# A nanobody against a Methanobacteriaceae serine--tRNA ligase

The starting design is a 120-residue nanobody (VHH) that sets all three CDR loops against a mostly helical surface of serine--tRNA ligase from Methanobacteriaceae. The target sequence may represent one domain of the enzyme. Every structure and binding outcome here is a computed prediction, and none comes from an experiment.

Target sequence: MNLKDYLLLIEEISSIDLEANSIADSRRILAELNERERILNELKKSIKSDIKHVERNFLEKRRKINQDYANGRSPGIVSRVRGKSKVKELKKLEVEHVTTVQSYQEVKYMIDDLLLQVMDAKKPLNNYIKTRLGGF

Starting design: EVQLVESGGGLVQAGGSLRLSCAASGFFSPPSEMTWYRQAPGKEREWVAAIILLGLKNYADSVKGRFTISRDNSKNTVYLQMNSLKPEDTAVYYCNVRRRSGPDYYEDYWGQGTQVTVSS

A model of the two together, with the target as the first chain:
Amino acid sequence: MNLKDYLLLIEEISSIDLEANSIADSRRILAELNERERILNELKKSIKSDIKHVERNFLEKRRKINQDYANGRSPGIVSRVRGKSKVKELKKLEVEHVTTVQSYQEVKYMIDDLLLQVMDAKKPLNNYIKTRLGGF
Amino acid sequence: EVQLVESGGGLVQAGGSLRLSCAASGFFSPPSEMTWYRQAPGKEREWVAAIILLGLKNYADSVKGRFTISRDNSKNTVYLQMNSLKPEDTAVYYCNVRRRSGPDYYEDYWGQGTQVTVSS
């Protein structure tokens, strides 16, 4: 999944009405929260896999740059004319790498926070039901 | 770079209304929690209202029933609708954004504040 897909799903998950005026409302909202927790746990696995894929892709890009310059490219004789050098290419790649990983990490932390918020939202609903039914 | 800009403050008569806004920029994703604080002259900063990403809202007892917090995650913006304003609501209102920046820690960001003055 790309980062936009994660943000759209998170917006959908956050679109929930937590107001409960009866035991029936509380049970329905708890079922919705349980489903959101399940989806968030799946997204947590998915983003962890996507981060690994991103890291692997940057490692391959770095390897290719190093290989291209080792296999007979001479930056000293061509680099100023073409505007290319190994150092410049590696610096550009590293900026892209850090920026990309930071964006994925932000989404990962947002998923973690939503999981905590969902679990916390269940507490008052469970307490309401317990109080009205005499406990359990 | 993270930047918070509050707006919507001003002078209003008692019983009037104002709507504050805080636009958060420099975040890729919506913040976990957005909070309004206020500080009156000669007093300590006090918590007013908070809203989390899931949409749960909490209010200080002094503002319950008069103030409403809301957020627009597509704009990373939090709002404070202030109704039935009293002279005691006179303060600089600050926006705070909290986001998780690691497994066990959070970062807080603050705006510059917007002045609200309620005349009697």

Numbering runs sequentially along each chain and follows no antibody scheme. In CDR1, F28 lies against target L3, L7, S103 and V107, while S29 and P30 cover target M110, and S32 hydrogen-bonds to target D113 and Q117. CDR2 brings I52 to target Q117 and spreads L53, L54 and L56 over a hydrophobic patch that includes target I16, L18, L114 and V118. In CDR3, R99 forms a salt bridge with target E106, while R100 and Y106 engage target D113.

Each candidate is made from, and compared with, the best design so far, called the parent.

## 1. R99G

Binder R99 forms a salt bridge with target E106. The way I see it, R99G is a large loss for predicted binding.

The variant cannot be placed reliably on the target. Besides removing the charge, glycine adds backbone freedom, which may unsettle the base of CDR3. The starting design remains the parent.

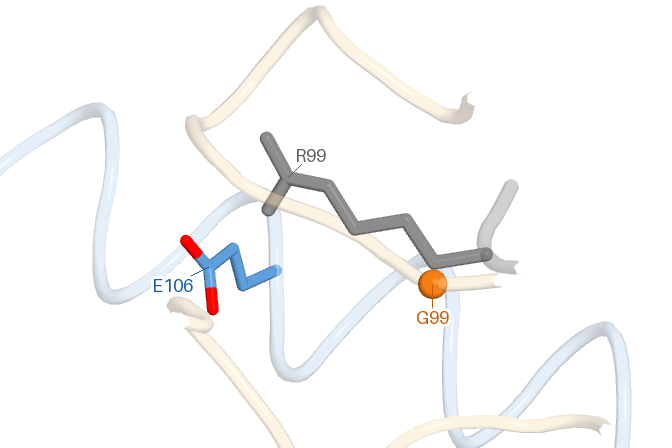
R99G laid onto the parent's pose near target E106, with the old side chain gray, the new one orange and target residues blue. Only one of the repeated predictions is pictured each time, with dashes for its possible hydrogen bonds; some don't hold up in repeat predictions, and the text doesn't count them.

## 2. F28P+S32F+L56S

Binder F28 rests on the patch around target L7 and V107, S32 bonds to target D113 and Q117, and L56 covers target L18. Variant F28P+S32F+L56S, modelled against the target: a loss in affinity.

P28 contacts only target E106, F32 lacks the serine's side-chain hydrogen bonds, and S56 hardly reaches target L18. Any of these losses could contribute, and none of the substitutions is kept.

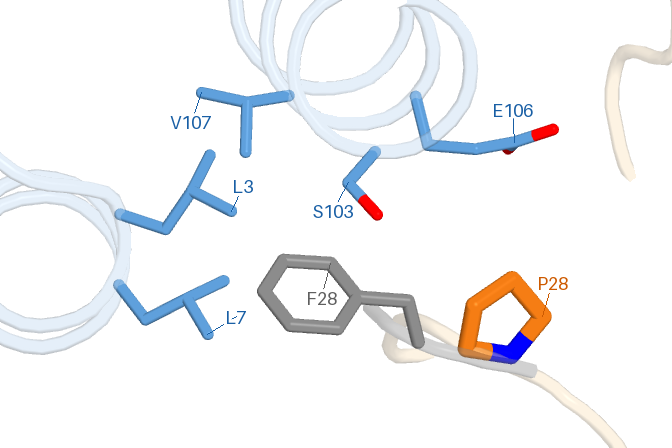
F28P with target L3, L7, S103, E106 and V107.

## 3. L53M

Binder L53 lies against target M110 and L114, and its backbone bonds to target Q117. Predicted binding to the target after L53M: about unchanged, tentatively.

Methionine makes the same contacts, probably because it is a flexible hydrophobic residue of similar size. The parent keeps L53.

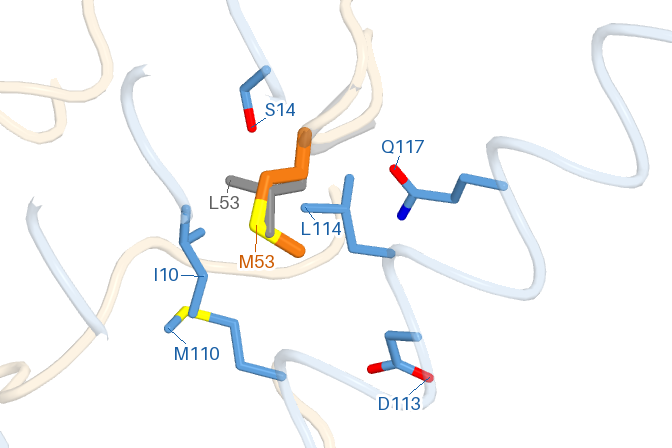
L53M with target S14, M110, L114 and Q117.

## 4. L54M

Binder L54 nestles among target I16, L18, L114, Q117 and V118. What L54M does, basically, is leave predicted binding about where it was.

M54 holds the helix contacts and the backbone bond to target Q117 but gives up target I16 and L18. A flexible nonpolar chain seems an adequate substitute, though it offers no advantage, and L54 stays.

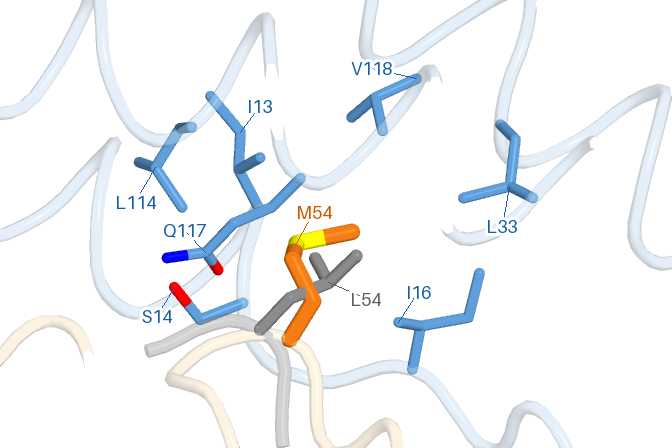
L54M with target I16, L114, Q117 and V118.

## 5. S101V

Binder S101, in CDR3, only grazes target Y109. The short version for S101V: likely no change in computed binding.

Valine is just as peripheral, so its added nonpolar surface probably goes unburied. The substitution is not carried forward.

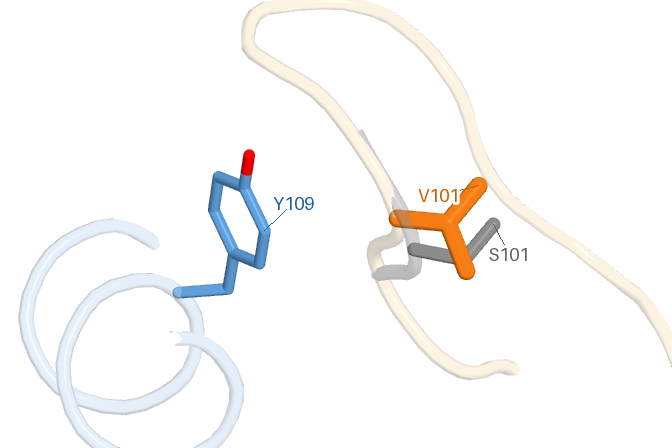
S101V beside target Y109.

## 6. F28R+S101F+P103F

Binder F28 contacts target L3, L7, S103 and V107, whereas binder S101 and P103 merely brush target Y109. Should the binder carry F28R+S101F+P103F, its affinity for the target is predicted to fall.

R28 hydrogen-bonds to target S103 but leaves the hydrophobic residues, and neither new phenylalanine finds a lasting partner. Binder Y106 also loses its bond to target D113. Placing a charge at a nonpolar patch is a plausible cause, although this candidate does not isolate it. The parent stands.

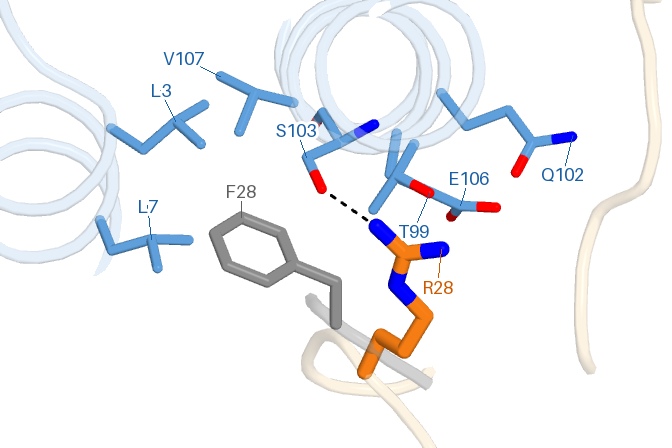
F28R with target L3, L7, S103, E106 and V107.

## 7. S29N+R100K+G102R

Binder S29 touches target M110, R100 lies along target Y109 and pairs with target D113, and G102 skims target Y109. The way I see it, S29N+R100K+G102R is a loss for modelled binding.

N29 adds contact with target L7, K100 keeps target Y109 but loses D113, and R102 stays at the margin. These contacts do not reveal which substitution is responsible, and all three are dropped.

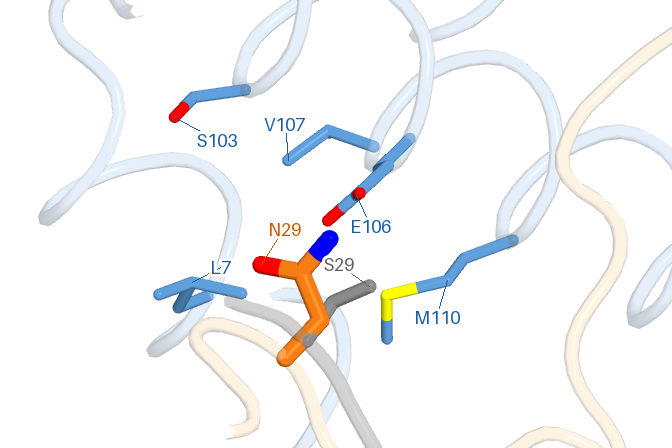
S29N with target L7, E106, V107 and M110.

## 8. S32T

Binder S32 hydrogen-bonds to target D113 and Q117. Variant S32T, modelled against the target: essentially no change in affinity.

Threonine retains the bond to target D113 and the backbone bond to Q117. It gains contact with target M110 but loses the side-chain bond to Q117, and these changes may offset each other. The parent keeps S32.

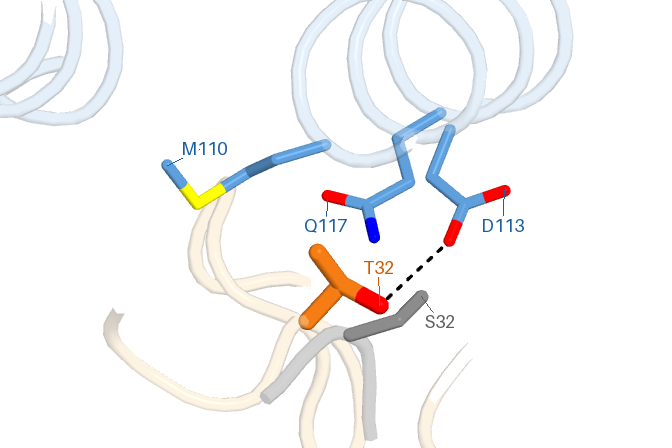
S32T with target M110, D113 and Q117.

## 9. R100T

Binder R100 leans on target Y109 and forms a salt bridge with target D113. Predicted binding to the target after R100T: improved, tentatively.

T100 sits against target Y109 and M110, and the other loops adjust. Binder S29 gains a hydrogen bond to target E106, F28 also contacts that glutamate, L53 exchanges target M110 for S14, and L54 leaves target L18. A compact side chain may let the nanobody settle in a way that outweighs the salt bridge, since exposed ion pairs often contribute little. This candidate becomes the parent.

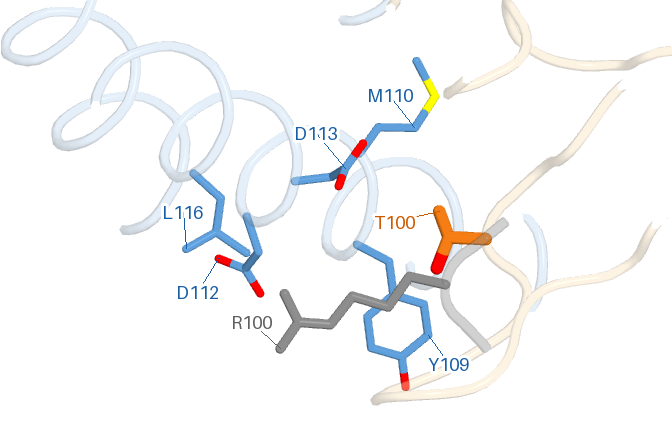
R100T with target Y109, M110 and D113.

## 10. L54H

In the new parent, binder L54 contacts target I16, Q117 and V118. What L54H does, basically, is sharply reduce predicted binding.

No dependable arrangement of the complex emerges. A rigid, polar imidazole is probably a poor match for this largely aliphatic site, and L54 stays.

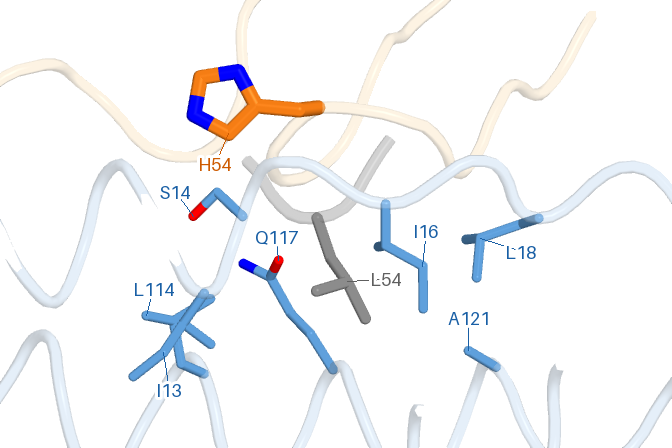
L54H laid onto the parent's pose, with target I16, L18, L114 and Q117.

## 11. L54F

The same binder leucine, against target I16, Q117 and V118, now becomes phenylalanine. The short version for L54F: likely much worse binding, as computed.

Again the binder has no reliable placement. Methionine is tolerated in the earlier parent while both rings fare badly, which suggests that shape matters here as well as hydrophobicity. The parent is unchanged.

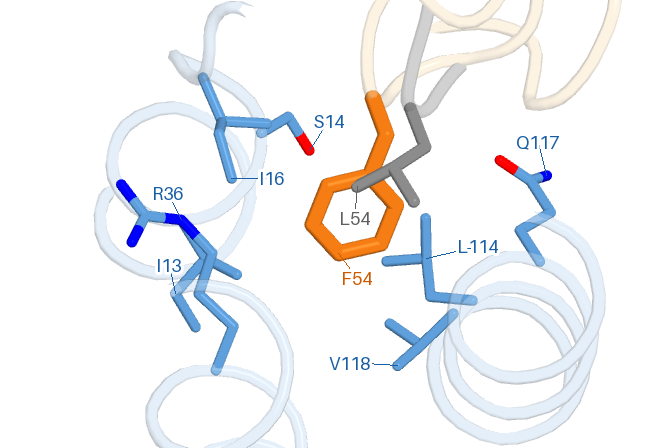
L54F with target I16, L114, Q117 and V118.

## 12. S29N+L56A+S101N

Binder S29 bonds to target E106 and touches M110, L56 covers target L18 and D120, and S101 grazes target Y109. Should the binder carry S29N+L56A+S101N, its affinity is expected to fall.

N29 bonds to the backbone of target E106, A56 scarcely reaches target L18, and N101 remains peripheral. Shortening binder L56 may cost useful burial, as it may in candidate 2, but neither candidate tests that alone. The set is discarded.

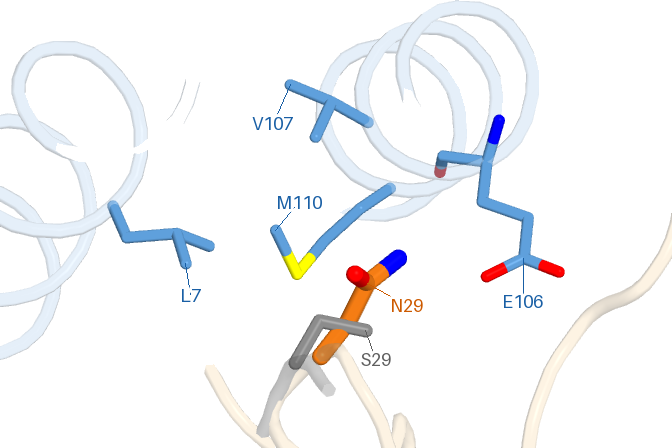
S29N with target L7, E106, V107 and M110.

## 13. I52T

Binder I52, in CDR2, rests against target Q117. The way I see it, I52T is a gain for predicted binding.

T52 keeps that contact and adds a hydrogen bond to the glutamine, which binder L56 now touches too. Threonine is branched like isoleucine, but its hydroxyl probably makes it a better neighbor for an amide. The gain comes despite lost hydrogen bonds from binder L53 to target Q117 and from binder Y106 to target D113. The parent now carries I52T+R100T.

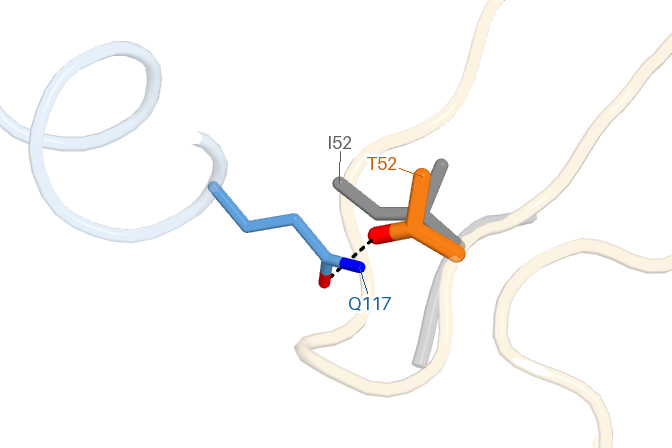
I52T beside target Q117.

## 14. P30L+R99L+D104S

Binder P30 touches target M110, R99 pairs with target E106, and D104 has no stable contact. Variant P30L+R99L+D104S, modelled against the target: a gain in affinity.

L30 reaches target E11, while L99 and S104 make no lasting contact. The backbones of binder S32 and L53 regain bonds to target Q117, and L54 returns to target L18, although S29 loses its bond to target E106. No single substitution can take the credit. The R99 salt bridge appears dispensable here, so the trouble with R99G may lie in glycine itself. All three substitutions join the parent.

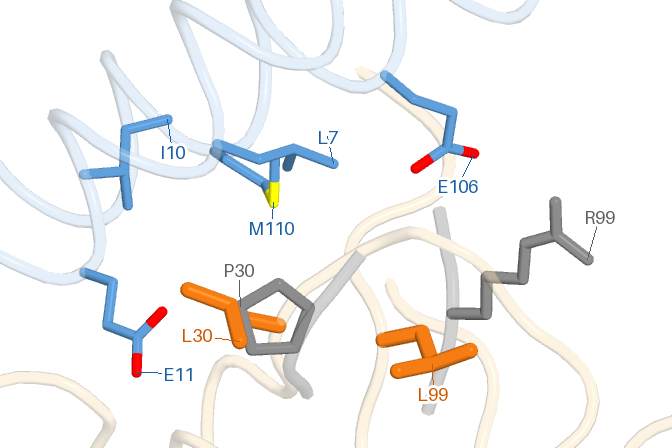
P30L and R99L with target L7, I10, E11, E106 and M110.

## 15. S29R+T52I+L53I

Binder S29 touches target M110, T52 bonds to target Q117, and L53 lies against target S14 and L114. Predicted binding after S29R+T52I+L53I: greatly reduced, tentatively.

R29 contacts target E106 and M110, I52 cannot make the threonine's hydrogen bond, and I53 leaves target S14 and L114. Binder L30 also loses target E11. Undoing I52T probably explains part of the drop, and isoleucine's branching near the backbone may fit poorly at position 53. The parent stands.

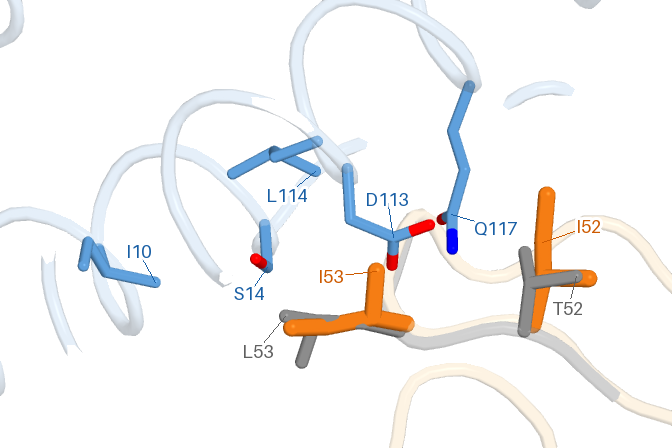
L53I and T52I with target S14, L114 and Q117.

## 16. F28P

Binder F28 now sits on target L7 and V107. What F28P does, basically, is cut predicted binding severely.

Proline leaves both residues and only brushes target E106, while binder L54 and Y106 also lose packing contacts. This substitution, first seen in candidate 2, is isolated here. The phenyl ring likely anchors CDR1, though proline's backbone constraint may add to the damage. F28 stays.

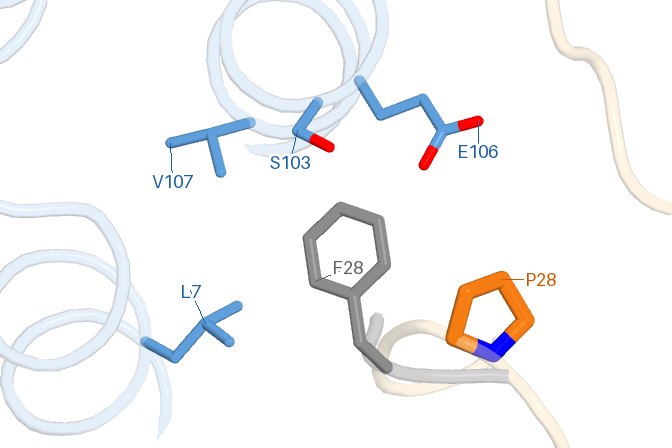
F28P with target L7, S103, E106 and V107.

## 17. F28Q+G102A+Y106R

Binder F28 covers target L7 and V107, G102 skims target Y109, and binder Y106 hydrogen-bonds to target D113. The short version for F28Q+G102A+Y106R: likely far weaker binding, by prediction.

Q28 makes only glancing contact, A102 stays marginal, and R106 finds no steady partner despite the nearby aspartate. Binder S32 also loses its bonds to target D113 and Q117. The hydrophobic anchor and the polar center seem to suffer together, and nothing is kept.

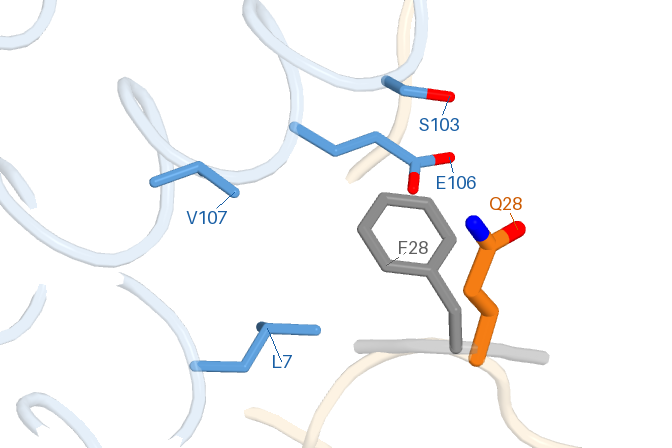
F28Q with target L7, S103, E106 and V107.

## 18. G55N

Binder G55, in CDR2, lightly touches target L18. Should the binder carry G55N, its affinity is predicted to hold roughly steady.

N55 bonds to the backbone of target I16, but binder L54 leaves target L18 and T52 no longer packs against target Q117. The gain and losses may cancel, and the parent keeps G55.

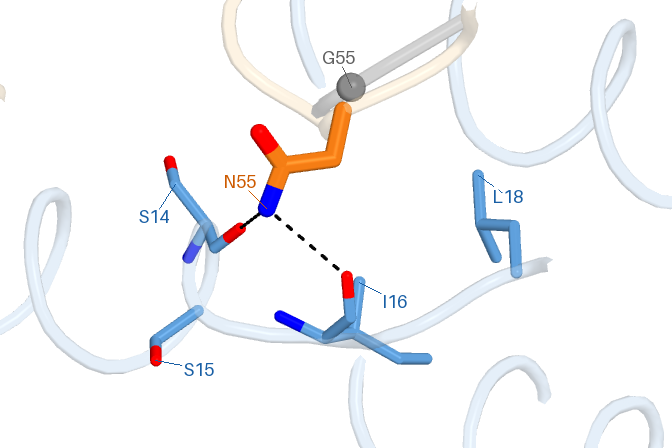
G55N with target S14, S15, I16 and L18.

## The final design

The best design is candidate 14, which carries P30L+I52T+R99L+R100T+D104S. It is predicted to bind far better than the starting design, and its interface is modelled with confidence.

Final sequence: EVQLVESGGGLVQAGGSLRLSCAASGFFSLPSEMTWYRQAPGKEREWVAAITLLGLKNYADSVKGRFTISRDNSKNTVYLQMNSLKPEDTAVYYCNVRLTSGPSYYEDYWGQGTQVTVSS

In this complex, binder T100 rests on target D113, P103 on target Y109, and L56 on target L18 and A121. Binder framework residue S74 adds a backbone hydrogen bond to target E11.

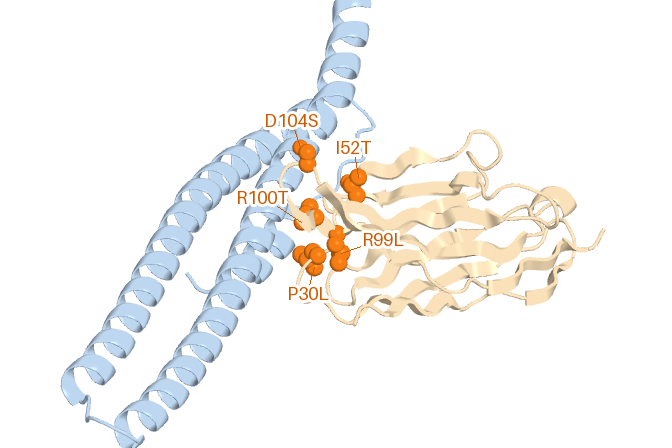
The final complex, with the target pale blue, the binder pale orange and side chains that differ from the start as orange spheres.

## What this target wants from a binder

The predictions favor hydrophobic contacts on either side of a polar center. On one side, binder F28 covers target L7 and V107. On the other, binder L53 and L54 meet the patch around target L114 and V118, with methionine tolerated at either position, while L56 reaches target L18. Between them, target D113 and Q117 are best served by small hydroxyl side chains at binder positions 32 and 52, supported by binder Y106 and backbone hydrogen bonds.

Salt bridges appear less important. Threonine is favored over arginine at binder position 100, and leucines at 30 and 99 are favored together with S104, though only as a set. Substitutions at peripheral binder positions 55 and 101 bring no predicted benefit.

The predictions argue against rings at binder position 54, glycine at 99 and proline at 28. With less certainty, because the substitutions come in groups, they also disfavor polar residues at 28, a shortened side chain at 56, and replacements that remove the hydroxyl at 32 or 106.